Student: The target is a glycosyltransferase from Eubacteriales, possibly just one domain of it. The binder is an antibody Fv, numbered sequentially along each chain.

Target: MNKEIAMIIDIPFNTPTNPFWPGFEHASEYDNSRKNSQTKKWIDYRIDIFMKYTALSLINQTNQNFKCVVRYTKETEDLILDALSKYKNIPNNIIFTSDGDKYIEDAITDYKYIYHIRIDSDNMFSKDFIENLYQ

Starting heavy and light chains: VH: EVQLVESGGGLVQPGGSLRLSCAASGFDGNLSTTHWVRQAPGKGLEWVASIFLYVGATSYADSVKGRFTISADTSKNTAYLQMNSLRAEDTAVYYCARDEEIEDDGTTYYVTAYWGQGTLVTVSS VL: DIQMTQSPSSLSASVGDRVTITCRASQSIDDGNVAWYQQKPGKAPKLLIYSDTNLASGVPSRFSGSRSGTDFTLTISSLQPEDFATYYCQQRYSSRRLTFGQGTKVELK

Here is the predicted structure of the unmutated complex.
Amino acid sequence: MNKEIAMIIDIPFNTPTNPFWPGFEHASEYDNSRKNSQTKKWIDYRIDIFMKYTALSLINQTNQNFKCVVRYTKETEDLILDALSKYKNIPNNIIFTSDGDKYIEDAITDYKYIYHIRIDSDNMFSKDFIENLYQ
Amino acid sequence: EVQLVESGGGLVQPGGSLRLSCAASGFDGNLSTTHWVRQAPGKGLEWVASIFLYVGATSYADSVKGRFTISADTSKNTAYLQMNSLRAEDTAVYYCARDEEIEDDGTTYYVTAYWGQGTLVTVSS
Amino acid sequence: DIQMTQSPSSLSASVGDRVTITCRASQSIDDGNVAWYQQKPGKAPKLLIYSDTNLASGVPSRFSGSRSGTDFTLTISSLQPEDFATYYCQQRYSSRRLTFGQGTKVELK
Repeated sequence: MNKEIAMIIDIPFNTPTNPFWPGFEHASEYDNSRKNSQTKKWIDYRIDIFMKYTALSLINQTNQNFKCVVRYTKETEDLILDALSKYKNIPNNIIFTSDGDKYIEDAITDYKYIYHIRIDSDNMFSKDFIENLYQ
Repeated sequence: EVQLVESGGGLVQPGGSLRLSCAASGFDGNLSTTHWVRQAPGKGLEWVASIFLYVGATSYADSVKGRFTISADTSKNTAYLQMNSLRAEDTAVYYCARDEEIEDDGTTYYVTAYWGQGTLVTVSS
Repeated sequence: DIQMTQSPSSLSASVGDRVTITCRASQSIDDGNVAWYQQKPGKAPKLLIYSDTNLASGVPSRFSGSRSGTDFTLTISSLQPEDFATYYCQQRYSSRRLTFGQGTKVELK
């Protein structure tokens, strides 16, 4: 049975972050950061970074038994999909979605254990990152 | 070779339904959009609906919202247009078209490059 | 949505003439979102110009596209007999939403 462990890599691409955790001194800084992540310019740039670095490093994992969920805001869906349309392919275990909670809920159904790892959208991973999580 | 083939057109009465198919071959990417575009006799091109195959995200022209449904079966490389509550003004040749990448000197462009030959839908009382 | 107003709706021209067709967008659009198509009676549209100005493969060099602000132009520098057809501009509002101009019929004078 391959239903023992659900390995979920969860990437908040341009969805809201906690305004009190990483480096925001004022609510205006959080609001400006959130506004920037909703723009075409930011999305085009960050999709390019994601596809060139993060996605490539996930493609190169020695263990491919994972789902990478990349969360975007629904109001930016057209900008996200337009940016993705500039690329030919993406592996089926990397999933962009505006409803990440629903996707994950469906994906973990019937699994005994759930490993849920939240990662930034600009990270690169060593080739054995996923394999080491299984150990 | 890249090919798009529409089928399913025909004569139907107002209020009726019809399902069009667009069979695609020769495409090798999963980040592409398929469109339906129609042309009434003697008239111009009118975009009808699109589906971005990767996530099944759809969009519709206002004139068909609620009546038409675009879908795809990626395992069969086929897109569909379910047309319900048909009206005389829906009479047209229906083309399927698909976005494709064009590489030019290291730059990749996406454009609606591939078109089928169309299938005629006639809605007549 | 962005509307594309194409002009003229028809024109008559002779072989060898320079032909200019214009589409105006109802608002500013990003670079690279306009294409031009040729359609002959009973045939599917054929791509001529993509990304505002780029000539599609196999299209003769007498065709060119240009942009100035919200105005997009298709030019045929010296009309040939096979160029009598209807021409459409097409704007890509998003990957899943397109808008066509109403078409320009180019007829033999």

Where does the antibody sit?

Tutor: Mainly on the target's helix around L81 and S85 and the following loop, Y87 to I90. The structures and binding effects are all computed, so they may be mistaken.

Student: What happens with heavy Y54→N and heavy Y110→N?

Tutor: This variant underperforms the start in silico. Heavy Y54 lay against target I90 and F96, and heavy Y110 against S85 to Y87, each also hydrogen-bonding to target backbone. Losing both rings may cost too much surface, but the new pose is too uncertain to say.

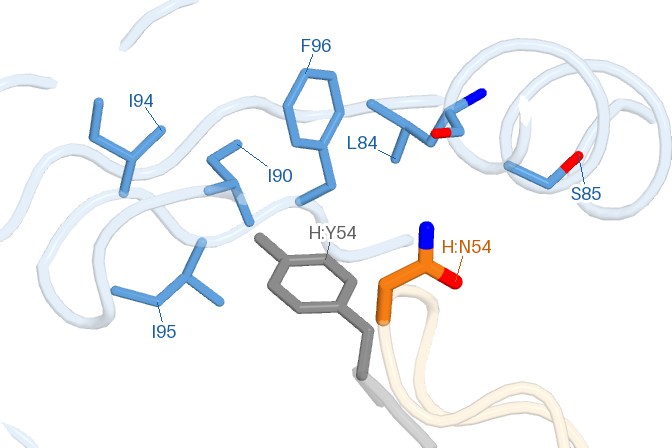
Heavy Y54→N laid onto the earlier pose near target I90 and F96, with the old side chain gray, the new one orange and target residues blue. Throughout, dashed lines are the polar contacts of just the one model drawn; the text follows the consensus of the predictions, so the two can differ.

Student: And light S94→T with light S95→A?

Tutor: Predicted binding is worse. Light S94 only grazed target D82, while light S95 hydrogen-bonded to it. Alanine lacks serine's hydroxyl, but without a reliable pose neither change can be blamed.

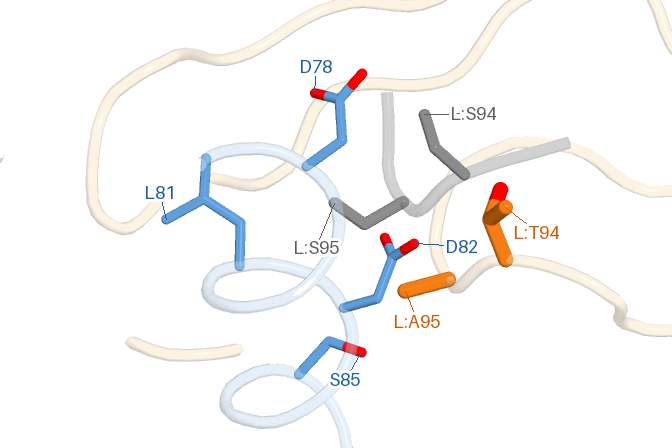
Light S94→T and S95→A near target L81 and D82.

Student: What about heavy Y54→Q with light S94→T?

Tutor: It also underperforms in silico and cannot be placed with confidence. Polar glutamine may be a poor partner for target I90 and F96, though the threonine could also be responsible.

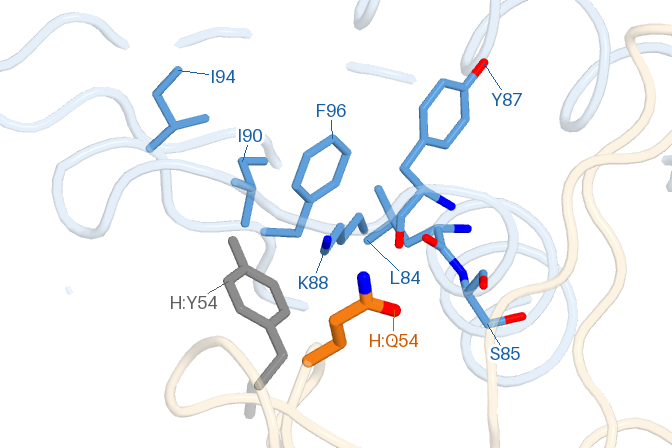
Heavy Y54→Q laid onto the earlier pose near target I90 and F96.

Student: Heavy E101→V alone?

Tutor: It is predicted to bind far better and becomes the running best. The glutamate, in CDR-H3, formed a salt bridge with target K88, whereas valine just brushes S85 to K88. The contacts don't explain so large a gain; perhaps a short, uncharged side chain fits more easily against this loop.

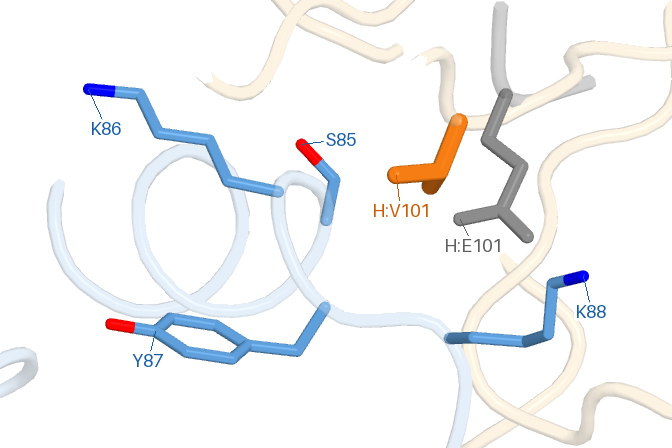
Heavy E101→V beside target S85 to K88.

Student: On that background, heavy L31→P and heavy Y54→K?

Tutor: Predicted binding is far worse, with no dependable pose. Heavy L31 nestled against target Y87 to I90, sharing a backbone hydrogen bond with K88. Proline restricts the backbone and has no amide hydrogen to donate, while lysine brings charge to where tyrosine met target L84, I90 and F96. Either could hurt.

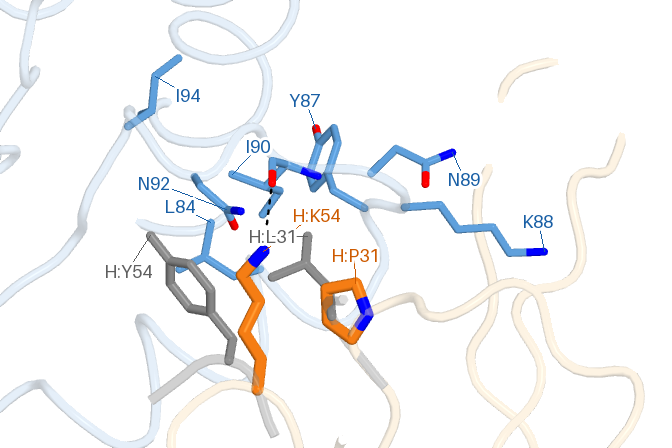
Heavy L31→P and Y54→K near target L84, K88 and I90.

Student: Heavy G29→N with heavy E100→D?

Tutor: The pair outperforms the running best in silico and is kept. Asparagine rests against target K88, which glycine hardly reached. Aspartate forms a salt bridge with that lysine, where the longer glutamate had no lasting contact. Together they seem to hold K88 more snugly, although heavy Y110 loses its packing on target K86.

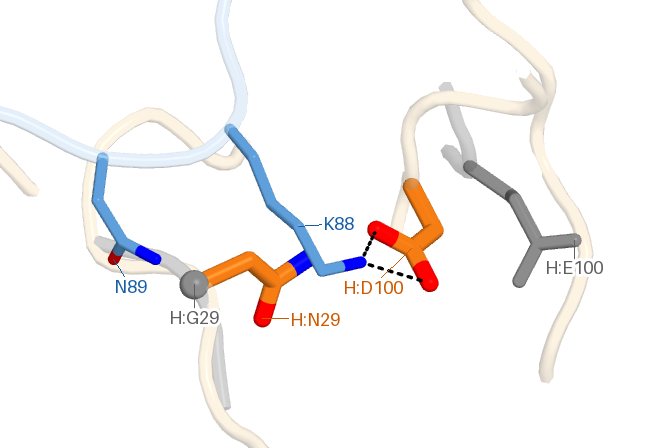
Heavy G29→N and E100→D near target K88 and N89.

Student: How do heavy D100→Q and light D30→E fare?

Tutor: They are predicted to bind worse. Neutral glutamine gives up the salt bridge to target K88, while light E30 turns a faint contact with target K40 into a salt bridge. The K88 pairing may be the more valuable.

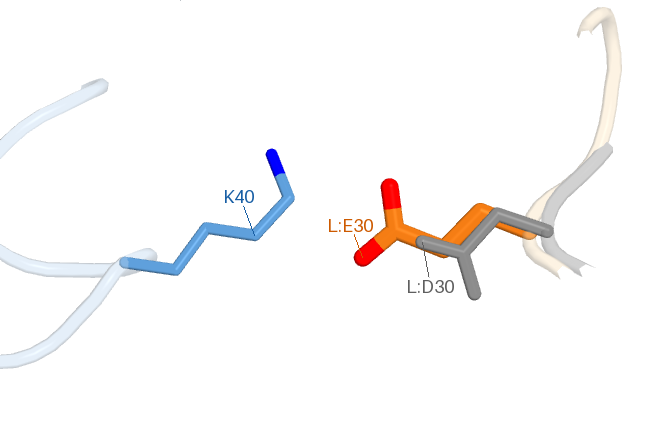
Light D30→E beside target K40.

Student: Suppose heavy Y110→N is paired with light S95→A?

Tutor: This variant outperforms in silico and becomes the running best. Heavy Y110 was by now packing only on target S85; asparagine hydrogen-bonds to it and also reaches K86. Light A95 loses the hydroxyl's bond to target D82, but keeps the backbone one and adds packing on L81.

Nearby, heavy V101 settles against target K88, heavy T108 bonds to the K86 backbone, and light R96 gains a salt bridge with E77. Both changes appeared in losing variants earlier, so partners and background evidently matter.

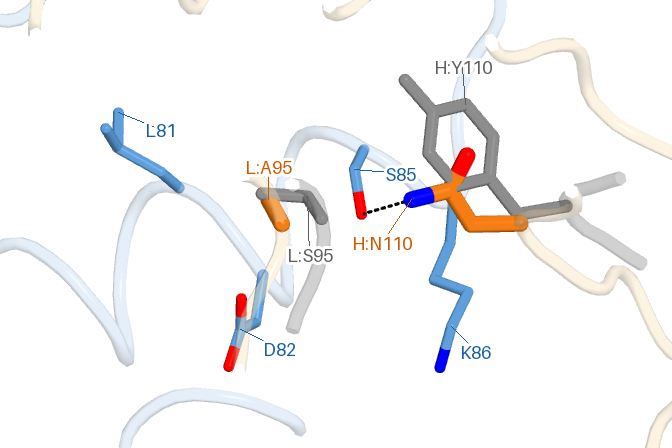
Light S95→A and heavy Y110→N near target L81, D82, S85 and K86.

Student: Then heavy N29→G and heavy N110→R?

Tutor: Binding is predicted to be worse. Glycine gives up the packing on target K88. Arginine keeps the hydrogen bond to target S85 but loses K86, and heavy N30 no longer packs on target N89. The hold on the loop appears looser.

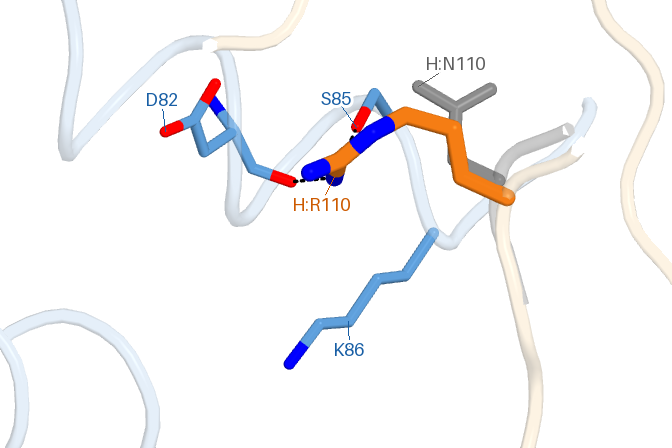
Heavy N110→R near target S85 and K86.

Student: Light A95→S with light R96→K?

Tutor: They perform about the same in silico, so the running best stays. Serine regains its bond to target D82 but loses L81. Lysine pairs with target D78 alone, where arginine also reached E77. The gains and losses may cancel.

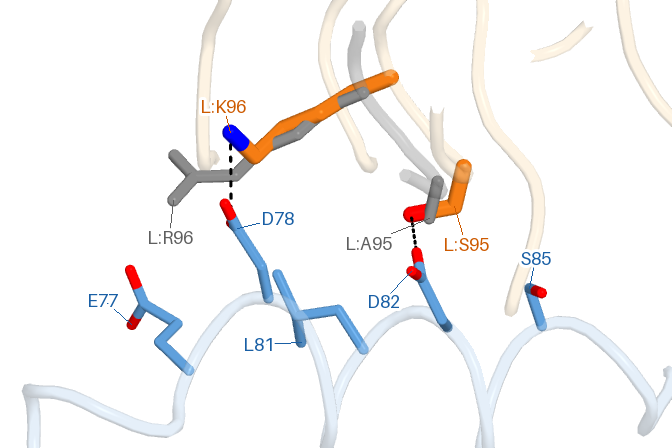
Light A95→S and R96→K near target E77, D78, L81 and D82.

Student: What of heavy N29→Y and heavy A57→R?

Tutor: The variant underperforms in silico, despite new contacts. Tyrosine adds a hydrogen bond to target K88, and arginine forms salt bridges with E77 and D78, where alanine only skimmed the helix. Light R96 also picks up target D82. However, heavy D28 and D100 lose their salt bridges to K88, which plausibly outweighs those gains.

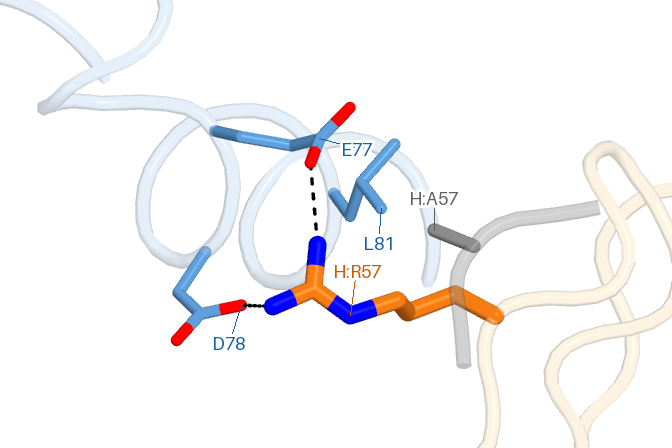
Heavy A57→R near target E77, D78 and L81.

Student: Heavy Y54→I with light Y93→L?

Tutor: This pair is predicted to bind better and is carried forward. Isoleucine only grazes target I90, giving up tyrosine's packing and its bonds to the I94 and F96 backbone. Light position 93 has no stable target contact before or after. The contacts don't explain the gain, but the ring at heavy 54 is apparently dispensable.

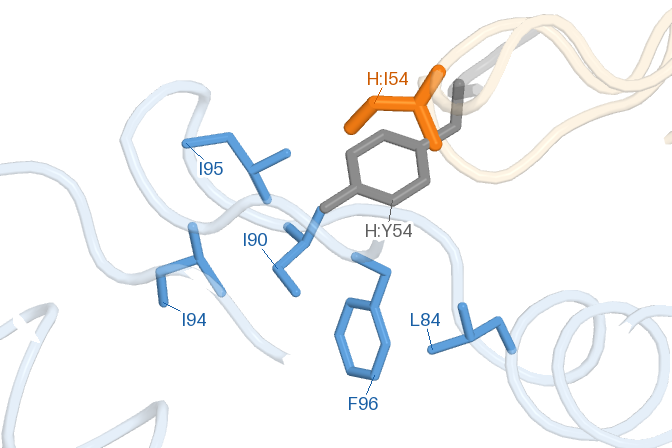
Heavy Y54→I near target I90, I94 and F96.

Student: And heavy F52→Y with heavy T108→D?

Tutor: It underperforms by a wide margin in silico. Tyrosine sits on target L81 and S85 as phenylalanine did, though its hydroxyl may be costly to bury. Aspartate loses threonine's bond to the target K86 backbone, and heavy N110 slips off K86 too. The cost can't be divided between the changes.

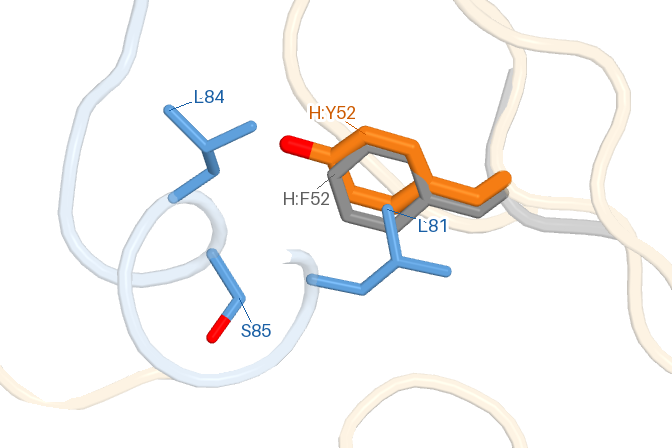
Heavy F52→Y near target L81 and S85.

Student: Heavy D28→T and heavy V101→T?

Tutor: Predicted binding is essentially unchanged, and neither is kept. Heavy T28 retains the backbone bond to target N89 but loses the K88 salt bridge. Heavy T101, shaped like valine, stays on K86 and Y87 and hydrogen-bonds to K88, perhaps compensating. Heavy T108 trades its K86 hydrogen bond for packing.

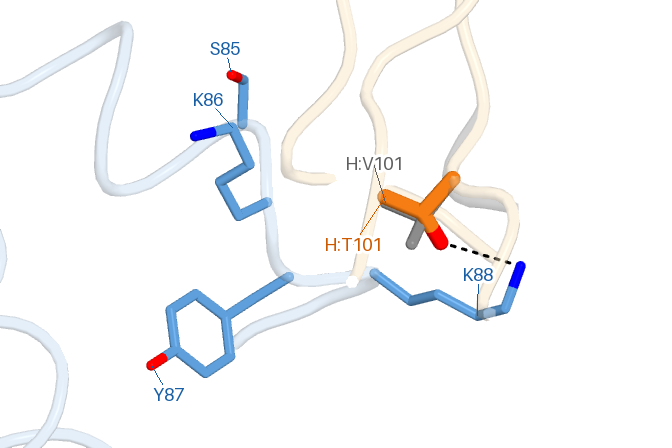
Heavy V101→T beside target K86, Y87 and K88.

Student: How about heavy L31→F with heavy F52→Y?

Tutor: It is predicted to bind far worse, and its pose is unreliable. Phenylalanine may be too bulky for leucine's place against target Y87 to I90. Tyrosine over target L81 again accompanies a large loss, though it is never tested alone.

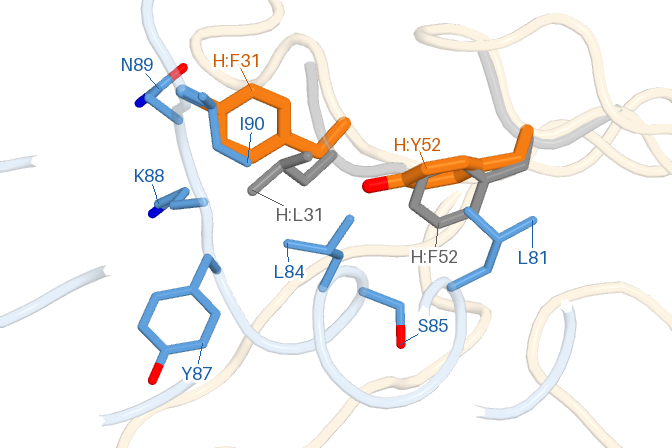
Heavy L31→F and F52→Y near target L81, S85, Y87 and I90.

Student: Heavy N30→Y with light S94→H?

Tutor: This underperforms badly in silico, with no trustworthy pose. Heavy N30 hydrogen-bonded along target K88, N89 and I90, while light S94 lightly touched D78 and D82. Either larger side chain might crowd the interface.

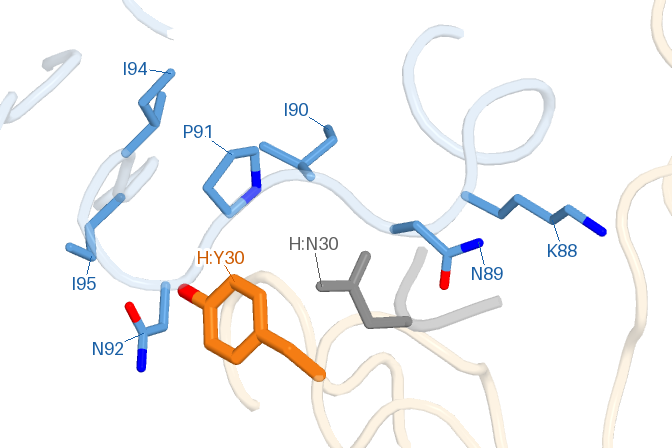
Heavy N30→Y near target K88, N89 and I90.

Student: Which design is best overall?

Tutor: The one carrying heavy G29→N, Y54→I, E100→D, E101→V and Y110→N, plus light Y93→L and S95→A. It is predicted to bind far better than the start, with a confident pose.

Final sequences: VH: EVQLVESGGGLVQPGGSLRLSCAASGFDNNLSTTHWVRQAPGKGLEWVASIFLIVGATSYADSVKGRFTISADTSKNTAYLQMNSLRAEDTAVYYCARDDVIEDDGTTYNVTAYWGQGTLVTVSS VL: DIQMTQSPSSLSASVGDRVTITCRASQSIDDGNVAWYQQKPGKAPKLLIYSDTNLASGVPSRFSGSRSGTDFTLTISSLQPEDFATYYCQQRLSARRLTFGQGTKVELK

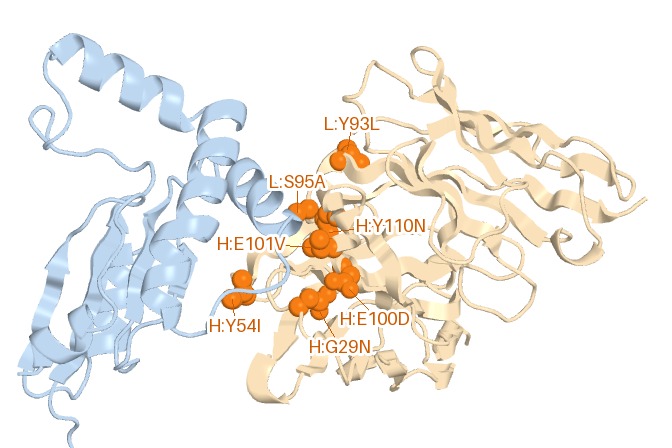
The final complex, with the target pale blue, the binder pale orange and side chains that differ from the start as orange spheres.

Student: So what does this target want from a binder?

Tutor: The predictions favor surrounding target K88, with aspartate at heavy 100, asparagine at heavy 29 and a short, branched, uncharged residue at heavy 101. Heavy D28 adds a salt bridge but may be replaceable. Heavy N30 and L31 follow the loop's backbone, while the small polar heavy T108 and N110 meet target K86 and S85.

On the helix, they favor nonpolar heavy F52 and V55 against target L81, a small residue at light 95 beside D82, and a positive one at light 96 facing E77 and D78.

Since most changes come in pairs, the cautions are tentative: avoid rings at heavy 30 and 31, tyrosine at heavy 52, strongly polar residues at heavy 54, and new salt bridges gained at the expense of those to target K88.